# Reading the interface of a phosphatase minibinder

The target is a serine/threonine-protein phosphatase from a Geodermatophilaceae bacterium. The site addressed by this 92-residue minibinder consists mostly of loops and neighbouring helices.

Target sequence: MTSPSPAIAERWRVGAHSLLGARRGTNMDAFVLLPAEGIVVLADGMGSTRRGGEAARWAVQQFAEELAATQVRDESAVNGTVAAVQQRLVAEFAVQGALTGATTLCAVVADGDELLIVNLGDSRCHLLHDGGLLALTTDHTVAAHLVAVGAAEPDSPLARRTANHLRRYLGNPAGATADVTRHRLAATDAVLLSTDGVHGVLTVDQMTDIMLADHDPELTARRLVVAAVAAGGTDDATALVLRPVG

Starting binder: MTRLEADKKLKELAKKIKDGKLTKEEFIEEVKKVLIEYKNSRDIDVIDVSVKGNPNNRLLVEDVPKSNILALFDLKKGTVELIPHKGLDEDN

In silico complex, binder last:
Amino acid sequence: MTSPSPAIAERWRVGAHSLLGARRGTNMDAFVLLPAEGIVVLADGMGSTRRGGEAARWAVQQFAEELAATQVRDESAVNGTVAAVQQRLVAEFAVQGALTGATTLCAVVADGDELLIVNLGDSRCHLLHDGGLLALTTDHTVAAHLVAVGAAEPDSPLARRTANHLRRYLGNPAGATADVTRHRLAATDAVLLSTDGVHGVLTVDQMTDIMLADHDPELTARRLVVAAVAAGGTDDATALVLRPVG
Amino acid sequence: MTRLEADKKLKELAKKIKDGKLTKEEFIEEVKKVLIEYKNSRDIDVIDVSVKGNPNNRLLVEDVPKSNILALFDLKKGTVELIPHKGLDEDN
Repeated sequence: MTSPSPAIAERWRVGAHSLLGARRGTNMDAFVLLPAEGIVVLADGMGSTRRGGEAARWAVQQFAEELAATQVRDESAVNGTVAAVQQRLVAEFAVQGALTGATTLCAVVADGDELLIVNLGDSRCHLLHDGGLLALTTDHTVAAHLVAVGAAEPDSPLARRTANHLRRYLGNPAGATADVTRHRLAATDAVLLSTDGVHGVLTVDQMTDIMLADHDPELTARRLVVAAVAAGGTDDATALVLRPVG
Repeated sequence: MTRLEADKKLKELAKKIKDGKLTKEEFIEEVKKVLIEYKNSRDIDVIDVSVKGNPNNRLLVEDVPKSNILALFDLKKGTVELIPHKGLDEDN
């Protein structure tokens, strides 16, 4: 049995940095990096739940372990893994109508020379391509939904008021379905996964400048998080950076 | 009241208004009763988010003292989605 995707370890180096927010007792962001297995996963625990940070740590571990055990890394396998993790998380954290723990999930899963981008919530995945950052994910917030259906304008008072209200997330007893998209990337492309403690504080231009300034993924991840805190961010802040090897 | 009990009651109300068994005013009053009990809120507001060019009969329900969105109804489909706030607010 061969590893489904050594391509991340052969094509990208991975760096990560996470800081506890000034308004937090414990960091509710979590991540797992399994580059040899082709898996990078990020979760942002929901502070409106008592066990949100625990749910985040649990979910990244469960997703990574379950997916690493699969033989085939396609959309079906990823969706099956999300469904299994959701089922277990509901049993553990949202028993019988008490939502005690919930989290976002955002992951990059290598499948040969392509990446599957998995998103459930408002963590984000961006592609650095030709000097620009392009969003590969769409937030699962009330604001994003209202904008998409024409019920609110971007940056309107209604959109701002609903920006922190998640519609889709792991732990929802009514169910959770991730967006799973496939991307074939150029050899020089880089990838950023972030929680809203980073992308909700920094502009796309600021994140782009930092991503372009250095190709060391660990240093880049640290600079993103530190810049978010320096710009006044008070939430937990996490960045995961995948840079080309060569 | 639990989230599951609140969800069940709200789904029953959404079905009743879809079926024509409640006026919009009666529906709003009953929804407020459920959500005040569920969240122990002092006041609930209902925001009509059906806009020109996309008249979906959607109501967004807000816990006024906390500025939290609690639910999104689709009156045409007779459905409801309970919505947690991501921030530091208590869900229970």

Nothing here is measured: every structure and outcome is a computed prediction. Each design makes one or more replacements in the incumbent, the best binder so far.

## 1. Positions 54 and 86

What is the verdict on p.Asn54Leu with p.Lys86Glu?

Detrimental, by prediction, so the starting binder stays. Binder Asn54 only grazes target Val149, but Lys86 forms salt bridges with target Asp44, Asp122 and Asp196. The new design cannot be placed reliably. Repulsion between glutamate and those aspartates is a likely cause, though neither replacement is tested alone.

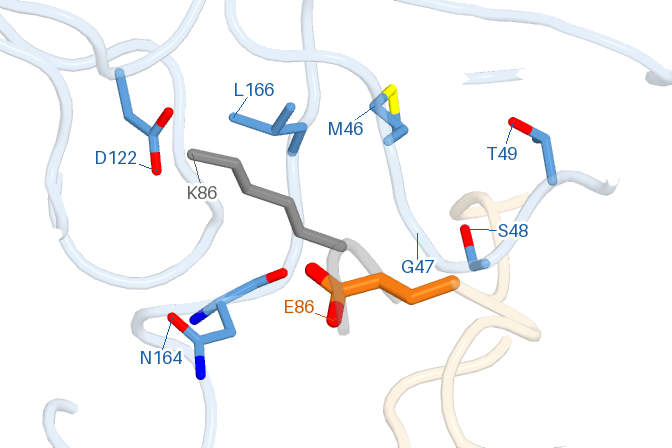
The p.Lys86Glu replacement, overlaid on the earlier pose near target Asp122, Asn164 and Leu166, with the old side chain gray, the new one orange and target residues blue. Dashes in these pictures mark polar contacts in a single prediction; some don't hold up in repeat predictions, and the text doesn't count them.

## 2. Positions 58 and 67

Is the design with p.Arg58Lys and p.Ser67Ile worse at binding than the incumbent?

Yes, it is predicted to be worse. Binder Arg58, on a strand, hydrogen-bonds to target His145, while loop residue Ser67 brushes target His165. The shorter lysine may miss that bond, but with paired replacements and no dependable pose, the cause is uncertain.

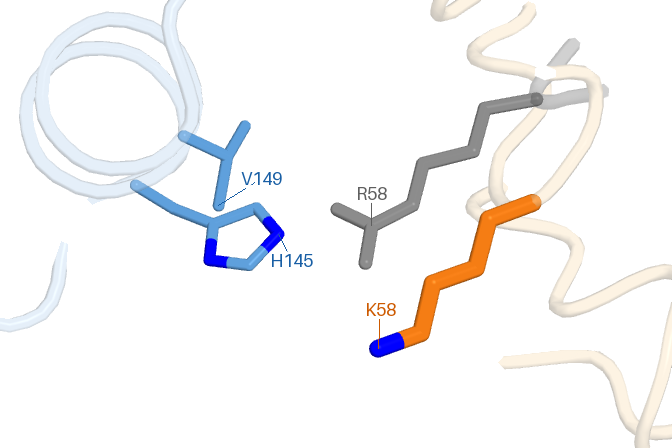
The p.Arg58Lys replacement, overlaid on the earlier pose beside target His145 and Val149.

## 3. Position 88

Would the p.Leu88Gln design outcompete the incumbent for the target?

No, it is expected to lose. Binder Leu88, in a loop, rests against target Arg23 and Arg24. Glutamine may suit their hydrocarbon stems less well, although the new pose is too uncertain to tell.

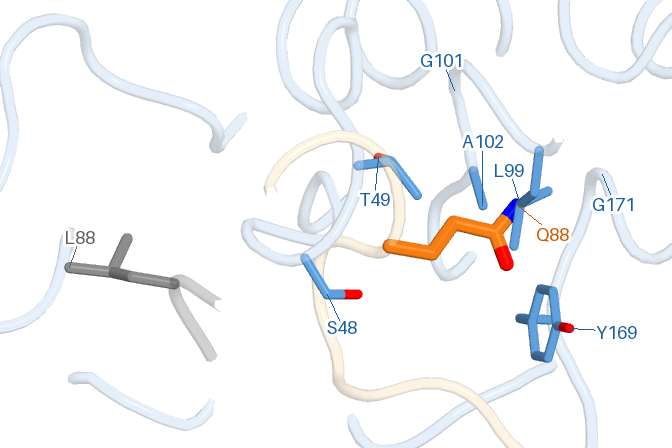
The p.Leu88Gln replacement, overlaid on the earlier pose near target Ser48, Thr49 and Tyr169.

## 4. Position 81

Would p.Glu81Gln make the binder hold the target any differently?

Yes, more strongly in the model, and this design becomes the incumbent. On the binder's fourth strand, glutamine keeps glutamate's packing against target Arg167 but exchanges the salt bridge for a hydrogen bond.

Elsewhere, binder Leu4, Leu60 and Ser67 gain contacts with target Gly97, Val142 and His165, respectively, while binder Lys86 loses its bridge to target Asp44. The benefit may reflect this wider adjustment.

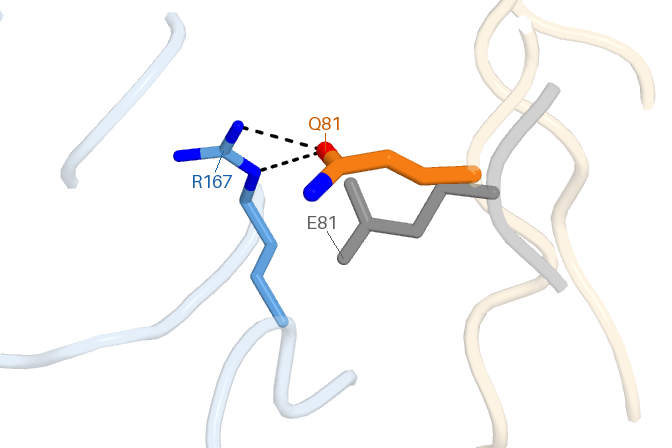
The p.Glu81Gln replacement beside target Arg167.

## 5. Positions 17 and 62

Would p.Ile17Val with p.Glu62Phe strengthen the binder's grip?

Yes, predicted binding strengthens, and both replacements carry forward. Binder position 17, in the first helix, has no steady target contact before or after. Strand residue Glu62 had a salt bridge to target Arg161, whereas Phe62 finds no lasting partner.

Target Arg161 instead pairs with binder Asp45 and lies against binder Ile47. This may outweigh losses such as the hydrogen bond from binder Arg3 to target Tyr169, but neither replacement can take sole credit.

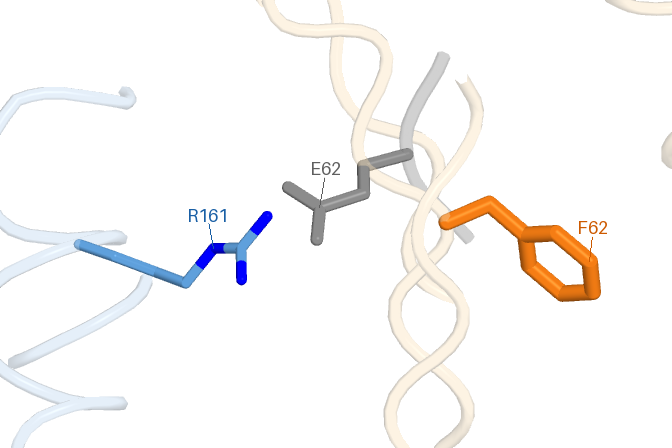
The p.Glu62Phe replacement near target Arg161.

## 6. Position 4

What is the verdict on p.Leu4Lys?

The computed effect is detrimental, and the incumbent stays. Neither leucine nor lysine at this binder helix position touches the target consistently in this comparison, so contacts do not explain the loss.

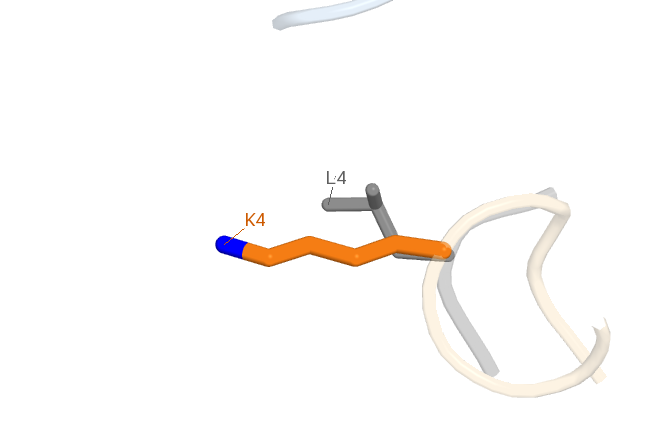
The p.Leu4Lys replacement, with no target residue close enough to draw.

## 7. Position 88

Is the p.Leu88Lys design worse at binding than the incumbent?

No, it is predicted to be far better, and it takes over. By now binder Leu88 only skims target Gly47, and lysine does the same, so local contacts offer no explanation.

Further away, binder Lys86 regains its bridge to target Asp44 while losing packing against target Asn164, and binder Leu70 settles against target Val142 and Thr162. The gain may therefore be indirect.

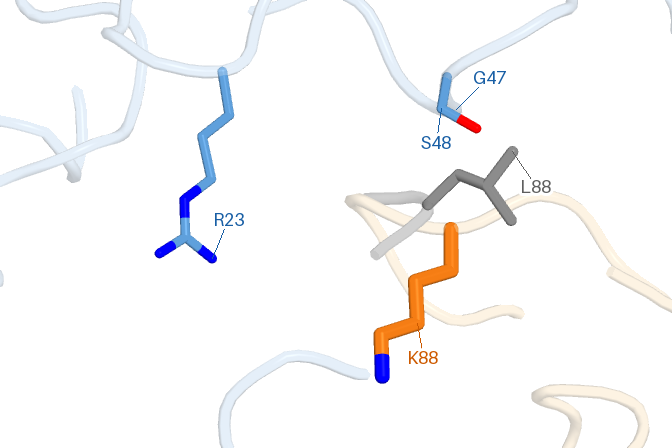
The p.Leu88Lys replacement near target Arg23, Gly47 and Ser48.

## 8. Position 84

Would the p.Pro84His design outcompete the incumbent?

No, it is expected to lose by a wide margin. Binder Pro84, on the fourth strand, lies against target Tyr169 and shares a backbone hydrogen bond with target Leu166. Histidine keeps neither interaction, making only glancing contact with target Asn164, His165 and Leu166. Proline's ring restricts the backbone and probably holds it in a suitable shape.

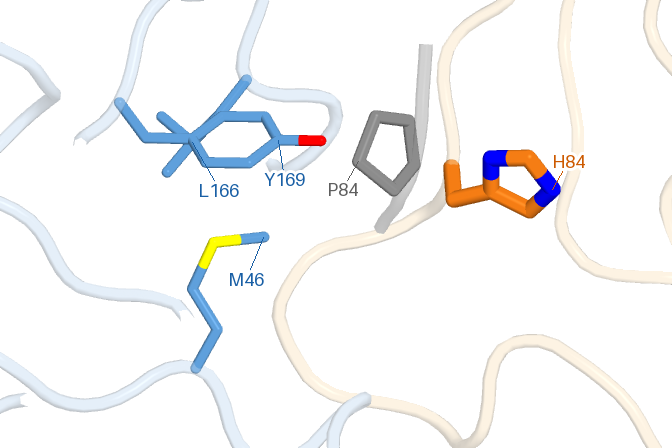
The p.Pro84His replacement among target Met46, Leu166 and Tyr169.

## 9. Positions 45 and 81

Would p.Asp45Phe with p.Gln81Met tighten the binder's grip?

No, the modelled grip weakens greatly. Binder Asp45, on the first strand, forms a salt bridge with target Arg161, which phenylalanine scarcely reaches. Binder Met81 leans on target Arg167 but lacks glutamine's hydrogen bond. Each arginine loses a polar partner, and either loss could matter.

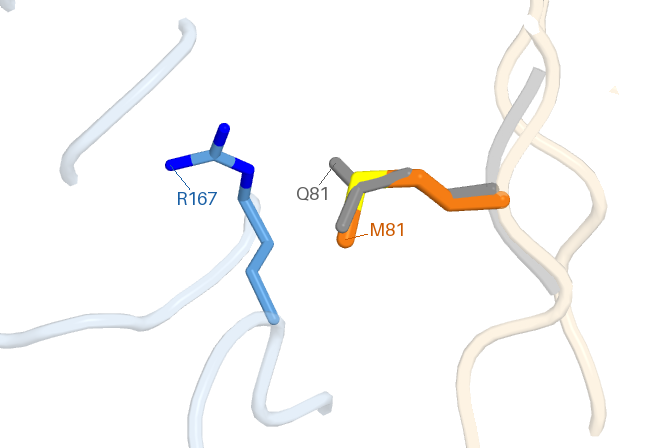
The p.Gln81Met replacement beside target Arg167.

## 10. Positions 51 and 52

Would p.Val51Leu with p.Lys52Tyr change how well the binder binds?

Yes, predicted binding is much weaker. In this binder loop, Leu51 keeps valine's contact with target Val149. Tyr52, however, loses the backbone hydrogen bond that Lys52 makes to the same residue and merely brushes target Gly150. Extra bulk at either position may displace the loop.

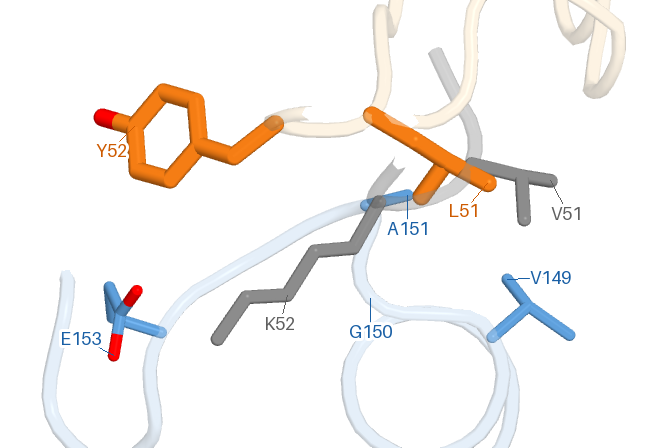
The p.Val51Leu and p.Lys52Tyr replacements near target Val149, Gly150 and Ala151.

## 11. Positions 59 and 88

What is the verdict on p.Leu59Arg with p.Lys88Trp?

Strongly detrimental, according to the prediction. Binder strand residue Leu59 lightly touches target His145, Leu146, Val149 and Ala151, and binder Lys88 grazes target Gly47. No trustworthy pose emerges afterwards. A charge beside that largely nonpolar patch, or a bulky ring in the loop, could be responsible.

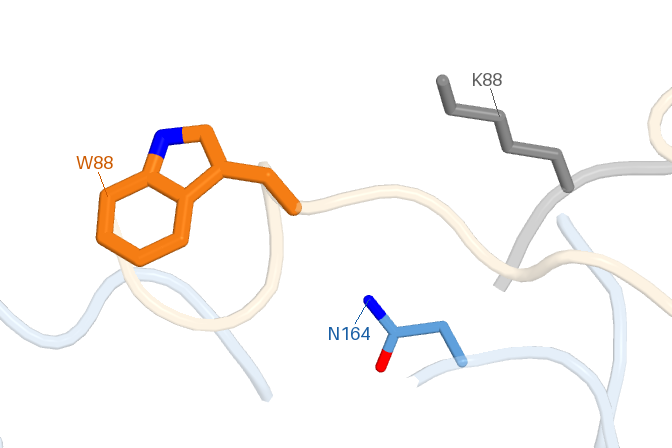
The p.Lys88Trp replacement, overlaid on the earlier pose near target Asn164.

## 12. Positions 70 and 85

Is the design with p.Leu70Tyr and p.His85Asn a worse binder than the incumbent?

Yes, it is computed to be far worse. Binder Leu70, on the third strand, nestles against target Val142, Thr162 and His165, while loop residue His85 meets target Asn164 and His165. Tyrosine might crowd its spot and asparagine underfill its own, but the placement is unreliable and the effects cannot be separated.

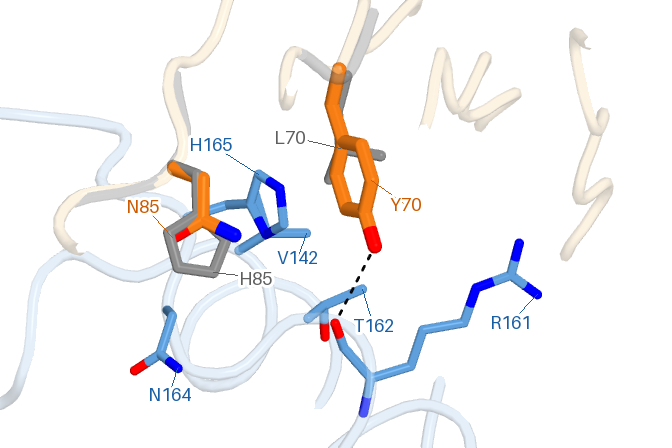
The p.Leu70Tyr and p.His85Asn replacements near target Val142, Thr162, Asn164 and His165.

## 13. Position 84

Would the p.Pro84Ala design beat the incumbent to the target?

No, it is expected to lose. Like histidine, alanine gives up the backbone bond to target Leu166 and the contact with target Tyr169. Binder Leu70 and Ile83 also lose some packing. Since a small and a large side chain both fall short, proline's shape probably matters more than size alone.

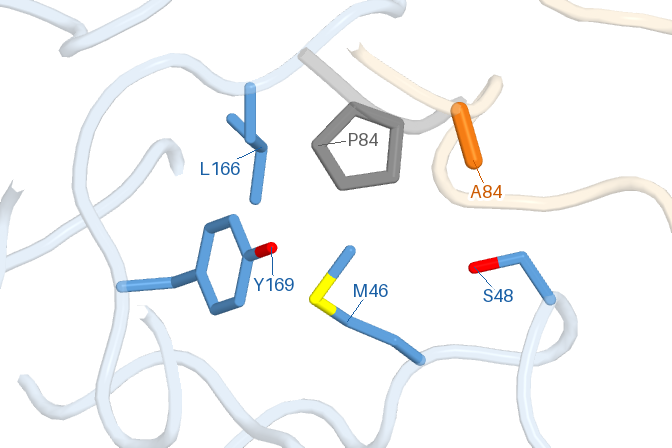
The p.Pro84Ala replacement among target Met46, Ser48, Leu166 and Tyr169.

## 14. Position 70

Would p.Leu70Asp leave binding any different?

Yes, far weaker in the model. Binder Asp70 hydrogen-bonds to target His165 but gives up leucine's packing against target Val142, Thr162 and His165. Binder Asp45, Asp63 and His85 lose packing too. A hydrogen bond seems poor compensation for removing nonpolar contact and partly burying a charge.

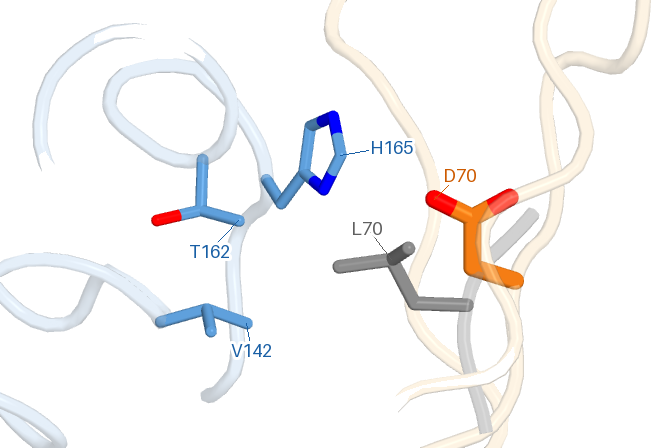
The p.Leu70Asp replacement beside target Val142, Thr162 and His165.

## 15. Position 86

Would p.Lys86Arg strengthen the binder's hold?

No, predicted binding stays roughly where it is, and lysine is kept. Arginine preserves the salt bridges to target Asp44, Asp122 and Asp196 and the backbone bonds to target Gly47 and Asn164. It adds a bridge to target Asp235 without evident benefit, suggesting that either positive side chain satisfies this acidic pocket.

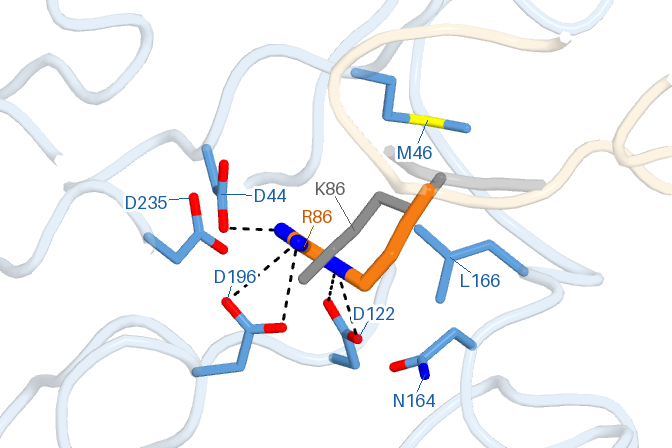
The p.Lys86Arg replacement among target Asp44, Asp122, Asp196 and Asp235.

## What the target wants

The best design overall is design 7, which carries p.Ile17Val, p.Glu62Phe, p.Glu81Gln and p.Leu88Lys. Its interface is modelled with confidence, and it is predicted to bind far better than the starting binder.

Final binder: MTRLEADKKLKELAKKVKDGKLTKEEFIEEVKKVLIEYKNSRDIDVIDVSVKGNPNNRLLVFDVPKSNILALFDLKKGTVQLIPHKGKDEDN

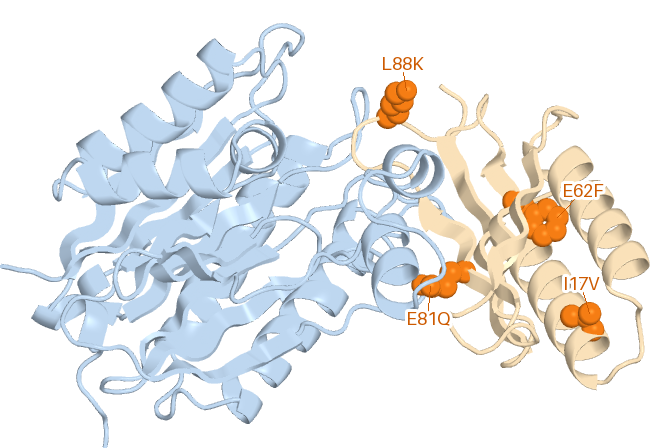
The final complex, with the target pale blue, the binder pale orange and side chains that differ from the start as orange spheres.

The predictions favor lysine or arginine at binder position 86, reaching the target's aspartate cluster. They favor proline at 84, against target Leu166 and Tyr169, and nonpolar leucine at 70, against target Val142, Thr162 and His165. Neutral, polar glutamine does better than glutamate at 81, beside target Arg167. Lysine is preferred at 88, although it makes little direct contact.

Paired replacements give more tentative support to keeping binder Asp45 opposite target Arg161, binder His85 against target Asn164 and His165, and binder Val51 and Lys52 along target Val149.

The predictions argue against a negative charge at binder position 70, and probably at 86, against giving up the proline at 84, and against lysine at 4 or glutamine at 88. Added bulk at 51 and 52 also looks risky. An extra salt bridge does not by itself promise better predicted binding.